Minibinder substitutions against a transcription factor zinc-finger domain-containing protein

Target sequence: MTAHLAFPRPPKASKHCRHYSYKLPITLPDSGPHCAAGHDMSAPGAAMPCMPEPRGACCDRAEYTDQERAAWRAAVEASQSRLAAALRALPSPIPLRTSGTVKCPNCGGALRYARWRRGAEVGCDTDGCCGARFSIAADADWPVFAQAKEEDRS

Starting binder sequence: QYGNFFHLARNGSKKRPYVVTMHKDYDDDDKPYSVVRVWDLDDKKMKPLFEEDVRRVNVDVSPEGDLVLSITNISGKEARITFK

Backbone model:
């Protein structure tokens, strides 16, 4: 659990052309759609050939392969598995209206958490490690894990 | 982004600490779908106990505190699955 593994940041899980991207924030001079193959994306509709359901043609359109998409799916699953490990490292339960930091079991960095009445947020400060925001149903609470329950009995 | 996450446990219950994860993908016909996984946080293997490719999913908690998924998979079949 002390290994330094960055979460893979999988590319879009979509059928867009691999060269397509969209840059934010909108206030930057180079914000908006971009093509890594060098096509001019400034005209209205210029990105239509790049979409999963393309309109128009682009001679440089290239989709990700099935192998690459499978690798992305595996990388997302691995990221979700790291999130599950991180959740087990949090206080069990997280008291209402609290926040804090614990050592991340995945990377050893700072794993932050915050709890409010109907939700929680978890995030590792290490870029690409893990994070999520949760909605918690009205009749539910943050779980108590089996390991934590044993410690509380003492 | 990892999609929507739900953490469903009742106070004082012995129900398992399930988490539902979702991410978007596209099928061979370029139609969007979600990959839905259910994780049991007490399972040390950290592998999903359920995985399905779906067009729609509804995540709920039964009066007994069980996790309930109502799904339509990518072939159009509907199912309601309960995790106790």
């Amino acid at each position: 659990m002390t290994a330094h593994l960055a979460f893979p940041r999988p590319p879009k899980a979509s059928k867009h052309c691999r060269h397509y991207s969209y840059k934010l924030p909108i206030t930057l001079p180079d914000s908006g759609p971009h093509c890594a193959a060098g096509h001019d994306m400034s005209a209205p509709g210029a990105a239509m050939p790049c979409m999963p359901e393309p309109r128009g043609a682009c001679c440089d359109r290239a989709e990700y392969t099935d192998q690459e998409r499978a690798a992305w799916r595996a990388a997302v699953e691995a990221s979700q598995s790291r999130l599950a490990a991180a959740l087990r490292a949090l206080p069990s339960p997280i008291p209402l209206r609290t926040s804090g930091t614990v050592k991340c079991p995945n990377c050893g960095g700072a794993l932050r958490y915050a709890r409010w009445r109907r939700g929680a947020e978890v995030g590792c400060d290490t870029d690409g490690c893990c994070g999520a925001r949760f909605s918690i149903a009205a009749d539910a609470d943050w779980p108590v894990f089996a390991q934590a329950k044993e410690e509380d009995r003492s | 982004q990892y999609g929507n996450f739900f953490h469903l446990a009742r106070n004082g219950s012995k129900k398992r600490p399930y988490v539902v994860t979702m991410h978007k993908d596209y099928d061979d016909d370029d139609k969007p779908y979600s990959v839905v996984r259910v994780w049991d946080l007490d399972d040390k293997k950290m592998k999903p106990l359920f995985e399905e490719d779906v067009r729609r999913v509804n995540v709920d908690v039964s009066p007994e505190g069980d996790l309930v998924l109502s799904i339509t998979n990518i072939s159009g079949k509907e199912a309601r699955i309960t995790f106790k």

The target is a transcription factor zinc-finger domain-containing protein, possibly a single domain of it. The site includes a helix face from Trp72 to Arg88, a strand from Gly131 to Ile136, and the following loop, which carries Trp142, Pro143 and Phe145. Target loops around Ser14 and Pro52 also take part. The 84-residue binder meets this surface with strands and loops. All structures and binding effects described here come from computation, and none has been measured experimentally.

1. Thr21Ser/Lys44Pro is predicted to impair binding relative to the starting design. Thr21, on the binder's second strand, hydrogen-bonds to target Gln80 and rests against it. Serine keeps the hydroxyl but lacks the methyl group, and hardly reaches Gln80. Binder loop position 44 only grazes target Arg88, as either lysine or proline. The lost Gln80 contact is a plausible cause, although this mutant cannot separate the two substitutions.

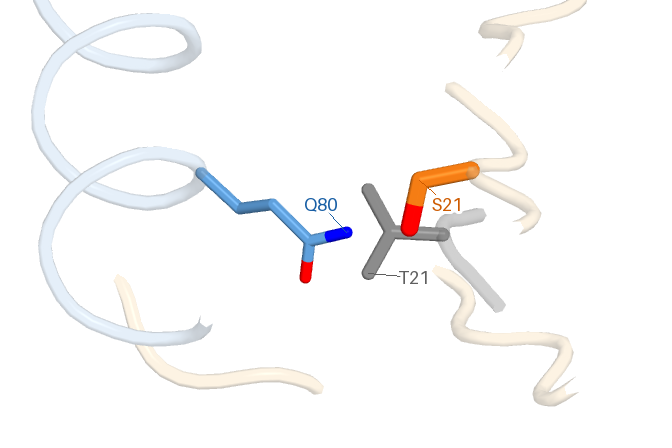
Thr21Ser beside target Gln80, with the old side chain in gray, the new one in orange and target residues in blue. In every panel, a dashed line is a polar contact in that particular model; the text goes by what most predictions agree on, which may be fewer bonds.

2. With Ala9Val, predicted affinity is much lower than for the starting design. Ala9, on the binder's first strand, makes a backbone hydrogen bond with target Asp141 and lies against Pro143. Valine keeps only faint contact with target Ala140 and Asp141, and the binder shifts. The branched side chain probably needs more room than this close backbone approach allows.

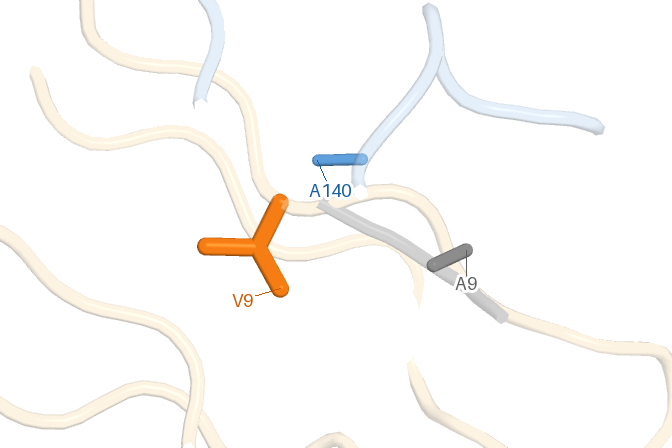
Ala9Val near target Ala140, with the old binder overlaid on the new pose.

3. Tyr2Leu is predicted to improve binding and becomes the running best. The tyrosine, in the binder's N-terminal loop, contacts target Phe7, Ser79 and Gly131, whereas leucine has no stable partner. Binder Phe5 also loses its contacts with target Leu83, Ala132 and Phe134. These losses leave the improvement unexplained.

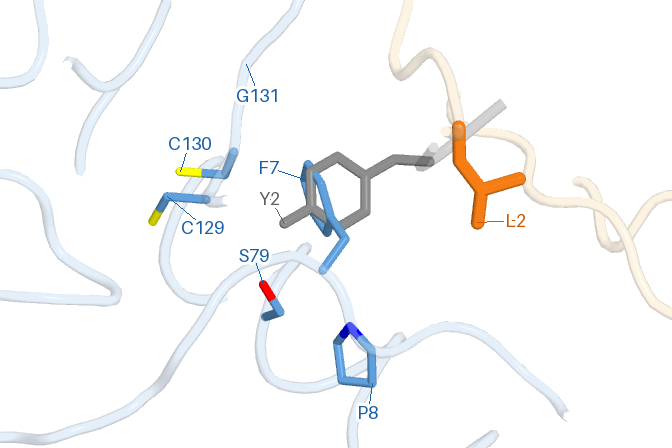
Tyr2Leu with target residues including Phe7, Ser79 and Gly131.

4. Adding His7Ile makes predicted affinity much lower. The histidine, on the binder's first strand, only brushes target Ser135, while isoleucine settles against the hydrophobic Phe134, Trp142 and Pro143. Elsewhere, binder Tyr26 and Trp39 part from target Ala13 and Glu77, respectively. The local chemistry looks favorable, so the contacts do not readily account for so large a drop.

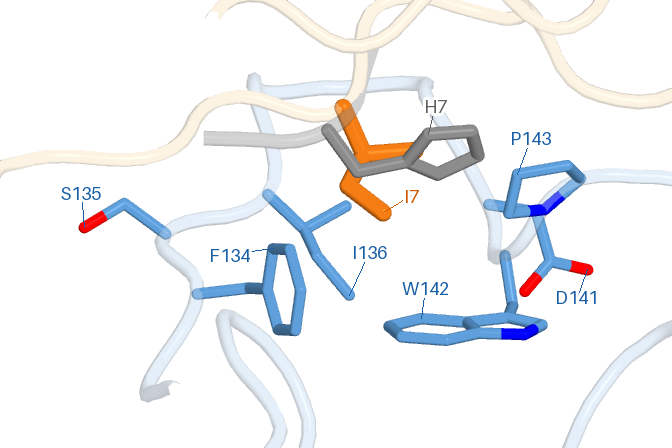
His7Ile among target Phe134, Ser135, Trp142 and Pro143.

5. Lys44Pro alone leaves predicted affinity about the same and is not carried forward. The binder's lysine makes glancing contact with target Arg88, Ala148 and Asp152, and proline with Arg88 only, so there seems little to lose. This points to Thr21Ser as the harmful part of mutant 1, although the background now includes Tyr2Leu.

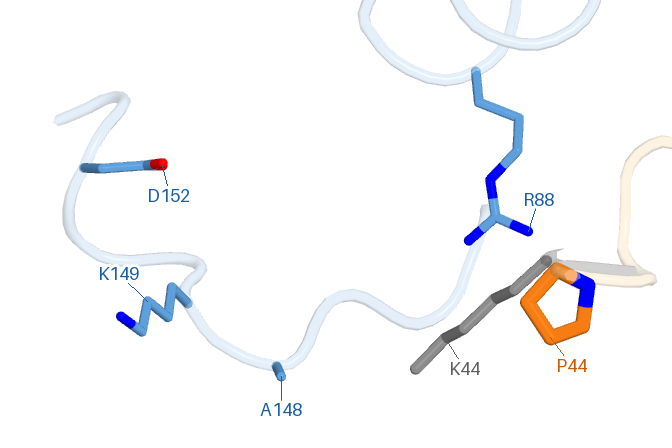
Lys44Pro near target Arg88, Ala148, Lys149 and Asp152.

6. Predicted affinity is higher with Asp30Ser, which joins Tyr2Leu in the running best. On the binder's third strand, aspartate lies against target Ala13 and Pro52, whereas serine hydrogen-bonds to the Pro52 backbone. A hydroxyl can donate a hydrogen bond that a carboxylate cannot, which may explain the gain. Binder Tyr26 also moves from target Ala13 to Lys15 and Pro52, and binder Asp42 gains a hydrogen bond to the backbone of target Ala146.

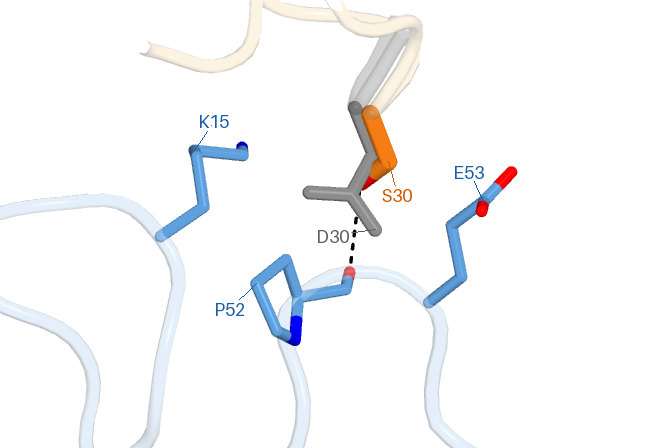
Asp30Ser near target Lys15, Pro52 and Glu53, with the old binder overlaid on the new pose.

7. Glu51Arg is predicted to impair binding severely. Glu51, on the binder's fourth strand, forms a salt bridge with target Arg73, despite the like charge of target Glu77 nearby. Arginine could in principle pair with Glu77, but it finds no lasting contact. The binder shifts, and its Tyr26 and Ser30 lose their hold on target Pro52. Arg73 appears to need an acidic partner here.

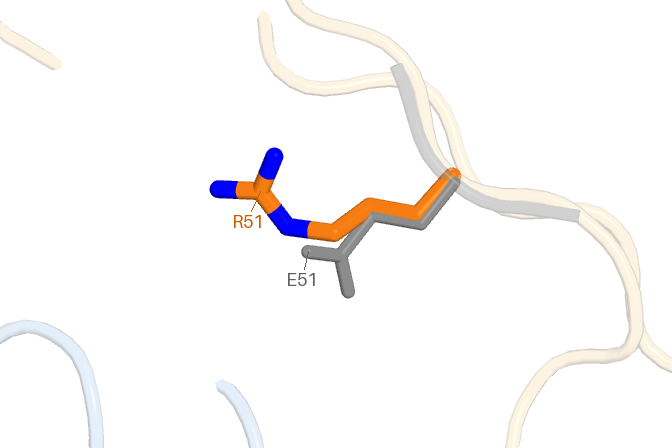
Glu51Arg with the old binder overlaid on the new pose and no target residue near enough to draw.

8. The double mutant Asp25Glu/Asp42Ala has lower predicted affinity. On the binder's second strand, the longer Glu25 trades a hydrogen bond to target Ser14 for a salt bridge with Arg73. In a binder loop, Ala42 gives up a salt bridge with target Arg88 and a hydrogen bond to the Ala146 backbone, and instead bonds to Arg88 through its own backbone. The new contacts apparently fall short of the old ones, but either substitution could be responsible.

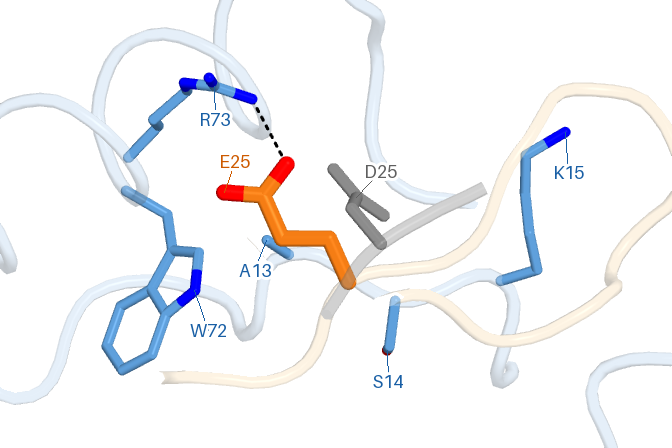
Asp25Glu with target residues including Ser14 and Arg73.

9. Leu8Ile/Asn11Phe is predicted to improve binding, and both substitutions enter the running best. Both sit on the binder's first strand. Leu8 contacts target Pro143, while Ile8 only skims target Arg133. Asn11 scarcely meets target Asp141, but Phe11 nestles among target Phe134, Ile136, Trp142 and Pro143 and forms backbone hydrogen bonds with Ser135 and Ala137. The binder repositions, bringing its Phe5 onto target Ala75 and Ser79 and its Phe6 onto Arg133. An aromatic ring in this hydrophobic patch plausibly anchors the pairing of the two strands, though neither substitution is tested alone.

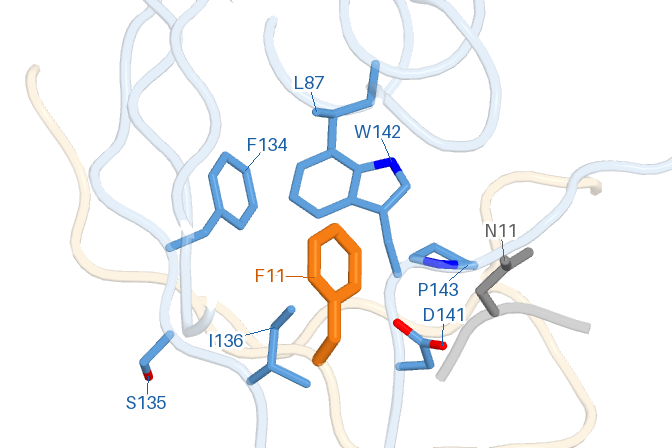
Asn11Phe among target Phe134, Ile136, Trp142 and Pro143, with the old binder overlaid on the new pose.

10. For Thr21Ala/Ser30Lys, predicted affinity is far lower. Binder Ala21 still touches target Gln80 but has no hydroxyl to bond with it. Binder Lys30 loses the hydrogen bond to the target Pro52 backbone and gains a salt bridge with Glu63, while approaching the like charge of Arg61. The salt bridge between binder Arg37 and target Glu77 also disappears. Both substitutions remove a bonded hydroxyl, so both may contribute.

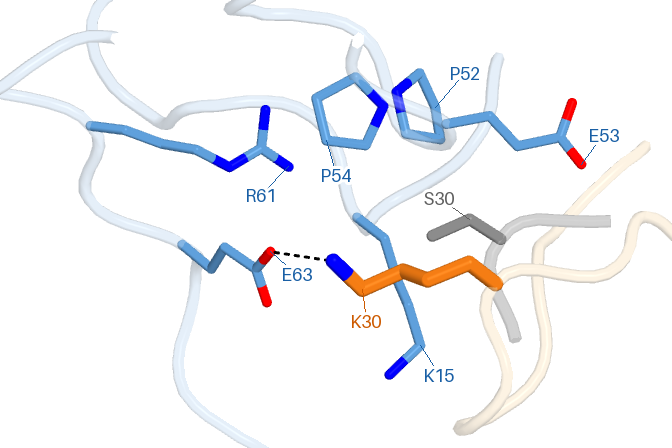
Ser30Lys near target Lys15, Pro52, Arg61 and Glu63.

11. Tyr26Trp is predicted to impair binding. On the binder's second strand, tryptophan retains tyrosine's contacts with target Lys15 and Pro52, adds His16, and hydrogen-bonds through its backbone to Arg69. However, binder Phe5 comes away from target Ala75 and Ser79. The larger ring may gain its local contacts at the expense of the fit along the helix.

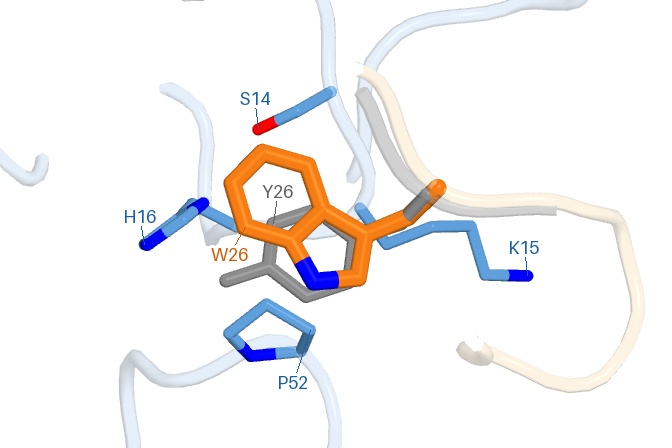
Tyr26Trp beside target Ser14, Lys15, His16 and Pro52.

12. Two charge reversals, Asp28Arg/Arg37Glu, give much lower predicted affinity. Binder loop residue 28 goes from marginal contact with target Lys15 to a salt bridge with Glu53. Arg37, on the binder's third strand, pairs with target Glu77 and hydrogen-bonds to Gln80, while Glu37 pairs with target Arg73 instead. The binder moves, and its Thr21 also loses the bond to Gln80. New salt bridges seem unable to replace this polar network, though the effects of the two substitutions are not separated.

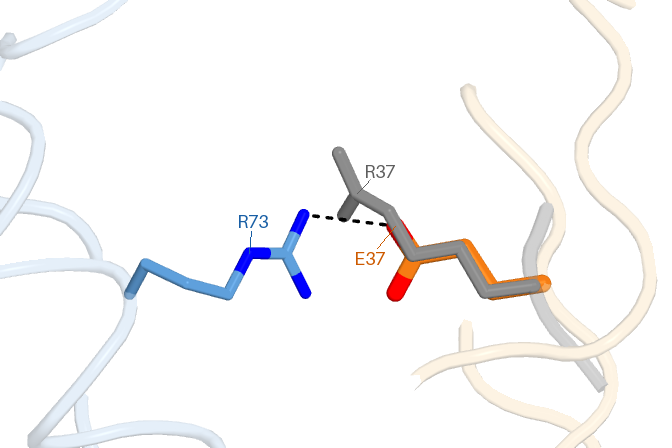
Arg37Glu beside target Arg73, with the old binder overlaid on the new pose.

13. Predicted affinity is lower with Asn4Lys. The asparagine, in the binder's N-terminal loop, has no consistent target contact. Lysine reaches the backbone of target Cys124 with a hydrogen bond, and binder Trp39 gains contact with target Glu77. Nothing in these contacts explains the decline.

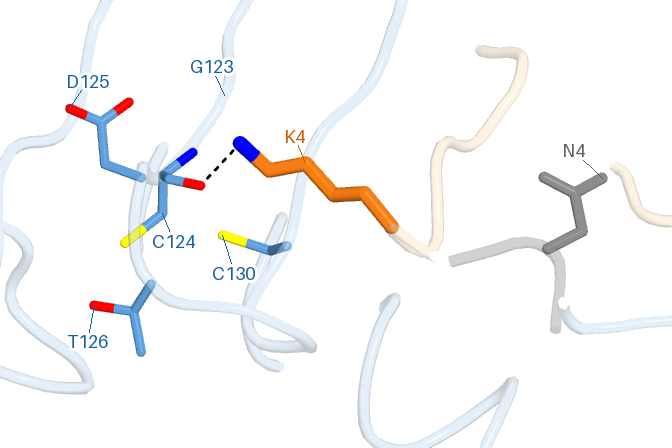
Asn4Lys near target Gly123, Cys124 and Asp125, with the old binder overlaid on the new pose.

14. Asn4Tyr/Ser30Asp is predicted to impair binding greatly. Binder position 4 still lacks a stable partner, and the restored Asp30 touches target Lys15 without bonding to the Pro52 backbone. The binder shifts, and its Phe6 and Arg10 lose contacts with the target strand. Harm from losing serine agrees with mutant 6, but the tyrosine may share the blame.

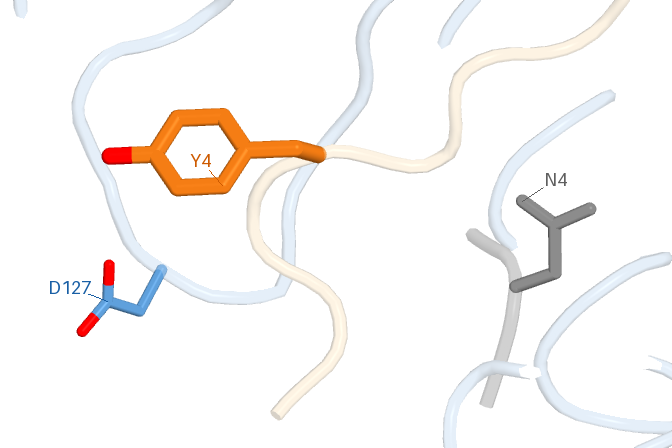
Asn4Tyr near target Asp127, with the old binder overlaid on the new pose.

15. Pro17Met has far lower predicted affinity than the running best. Pro17, in the loop after the binder's first strand, sits against target Pro143 and Phe145. The mutant cannot be placed reliably on the target, so its contacts are unknown. Proline's compact ring may both shape the loop and fit this surface in a way that flexible methionine cannot.

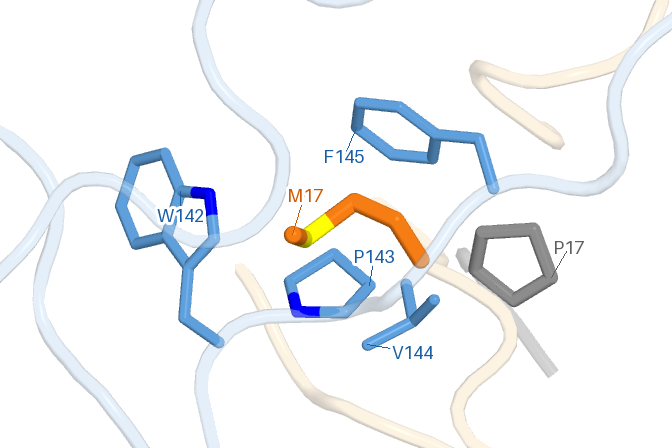
Pro17Met overlaid on the earlier design's pose, near target Trp142, Pro143, Val144 and Phe145.

16. Arg37Ile/Asp42Leu is predicted to impair binding strongly. Binder Ile37 loses arginine's links to target Glu77 and Gln80 and only grazes Trp72 and Val76. Binder Leu42 loses the hydrogen bond to the target Ala146 backbone and sits loosely by Arg88, Phe145 and Ala148. The pose also changes. Both hydrophobic side chains remove polar bonds while adding little packing, which probably accounts for their joint effect.

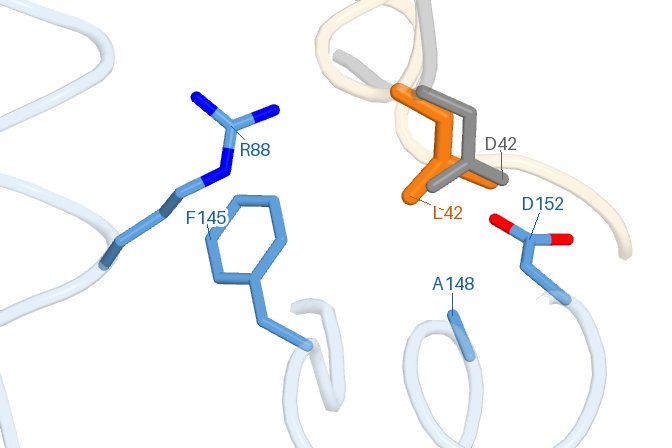
Asp42Leu near target Arg88, Phe145 and Ala148, with the old binder overlaid on the new pose.

17. With Ala9Ile, predicted affinity is lower. In the running best, binder Ala9 makes backbone hydrogen bonds with target Arg133 and Ser135 and touches Phe134. Isoleucine keeps none of these, and the binder shifts, losing contacts at its Phe5 and Phe6. As with valine in mutant 2, a bulkier, branched side chain seems to hold the backbones apart.

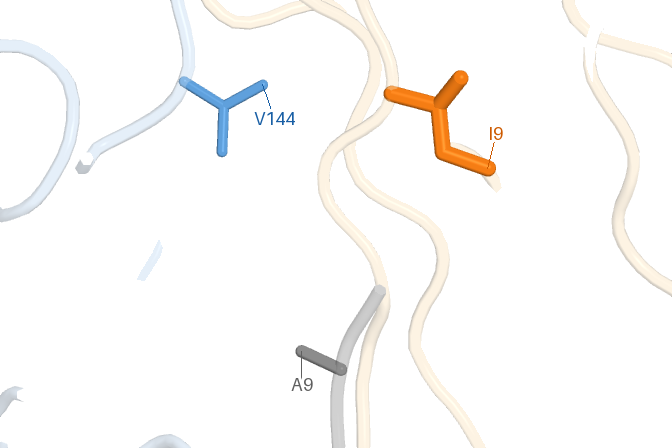
Ala9Ile near target Val144, with the old binder overlaid on the new pose.

The best design overall is mutant 9, which carries Tyr2Leu/Leu8Ile/Asn11Phe/Asp30Ser. Its predicted affinity is much higher than that of the starting design, and its interface is modelled with confidence.

Final binder sequence: QLGNFFHIARFGSKKRPYVVTMHKDYDDDSKPYSVVRVWDLDDKKMKPLFEEDVRRVNVDVSPEGDLVLSITNISGKEARITFK

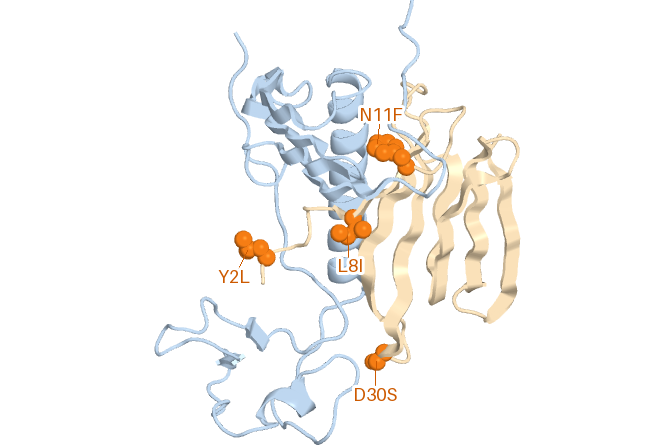
The whole final complex, with the target in pale blue, the binder in pale orange and side chains that differ from the start as orange spheres.

The predictions favor a binder whose first strand pairs with the target backbone from Gly131 to Ala137, through binder His7, Ala9 and Phe11. Position 9 does best small, and position 7 prefers histidine to isoleucine. An aromatic residue at 11, introduced together with Ile8, suits the target's hydrophobic patch around Phe134 and Trp142, with binder Pro17 covering the adjoining Pro143 and Phe145.

Along the target helix, the predictions favor matched polar side chains: threonine at binder position 21 for Gln80, arginine at 37 for Glu77 and Gln80, and glutamate at 51 for Arg73. Binder Trp39, Leu41 and Met46 add packing but remain untested. At the target loops, the favored binder residues are serine at 30, tyrosine at 26 and aspartate at 42. The evidence for positions 21, 37 and 42 comes from double mutants. The predictions argue against branched bulk at 9, replacing the proline at 17, and reversing or removing the charges facing the helix, even where a substitution offers a new contact in exchange.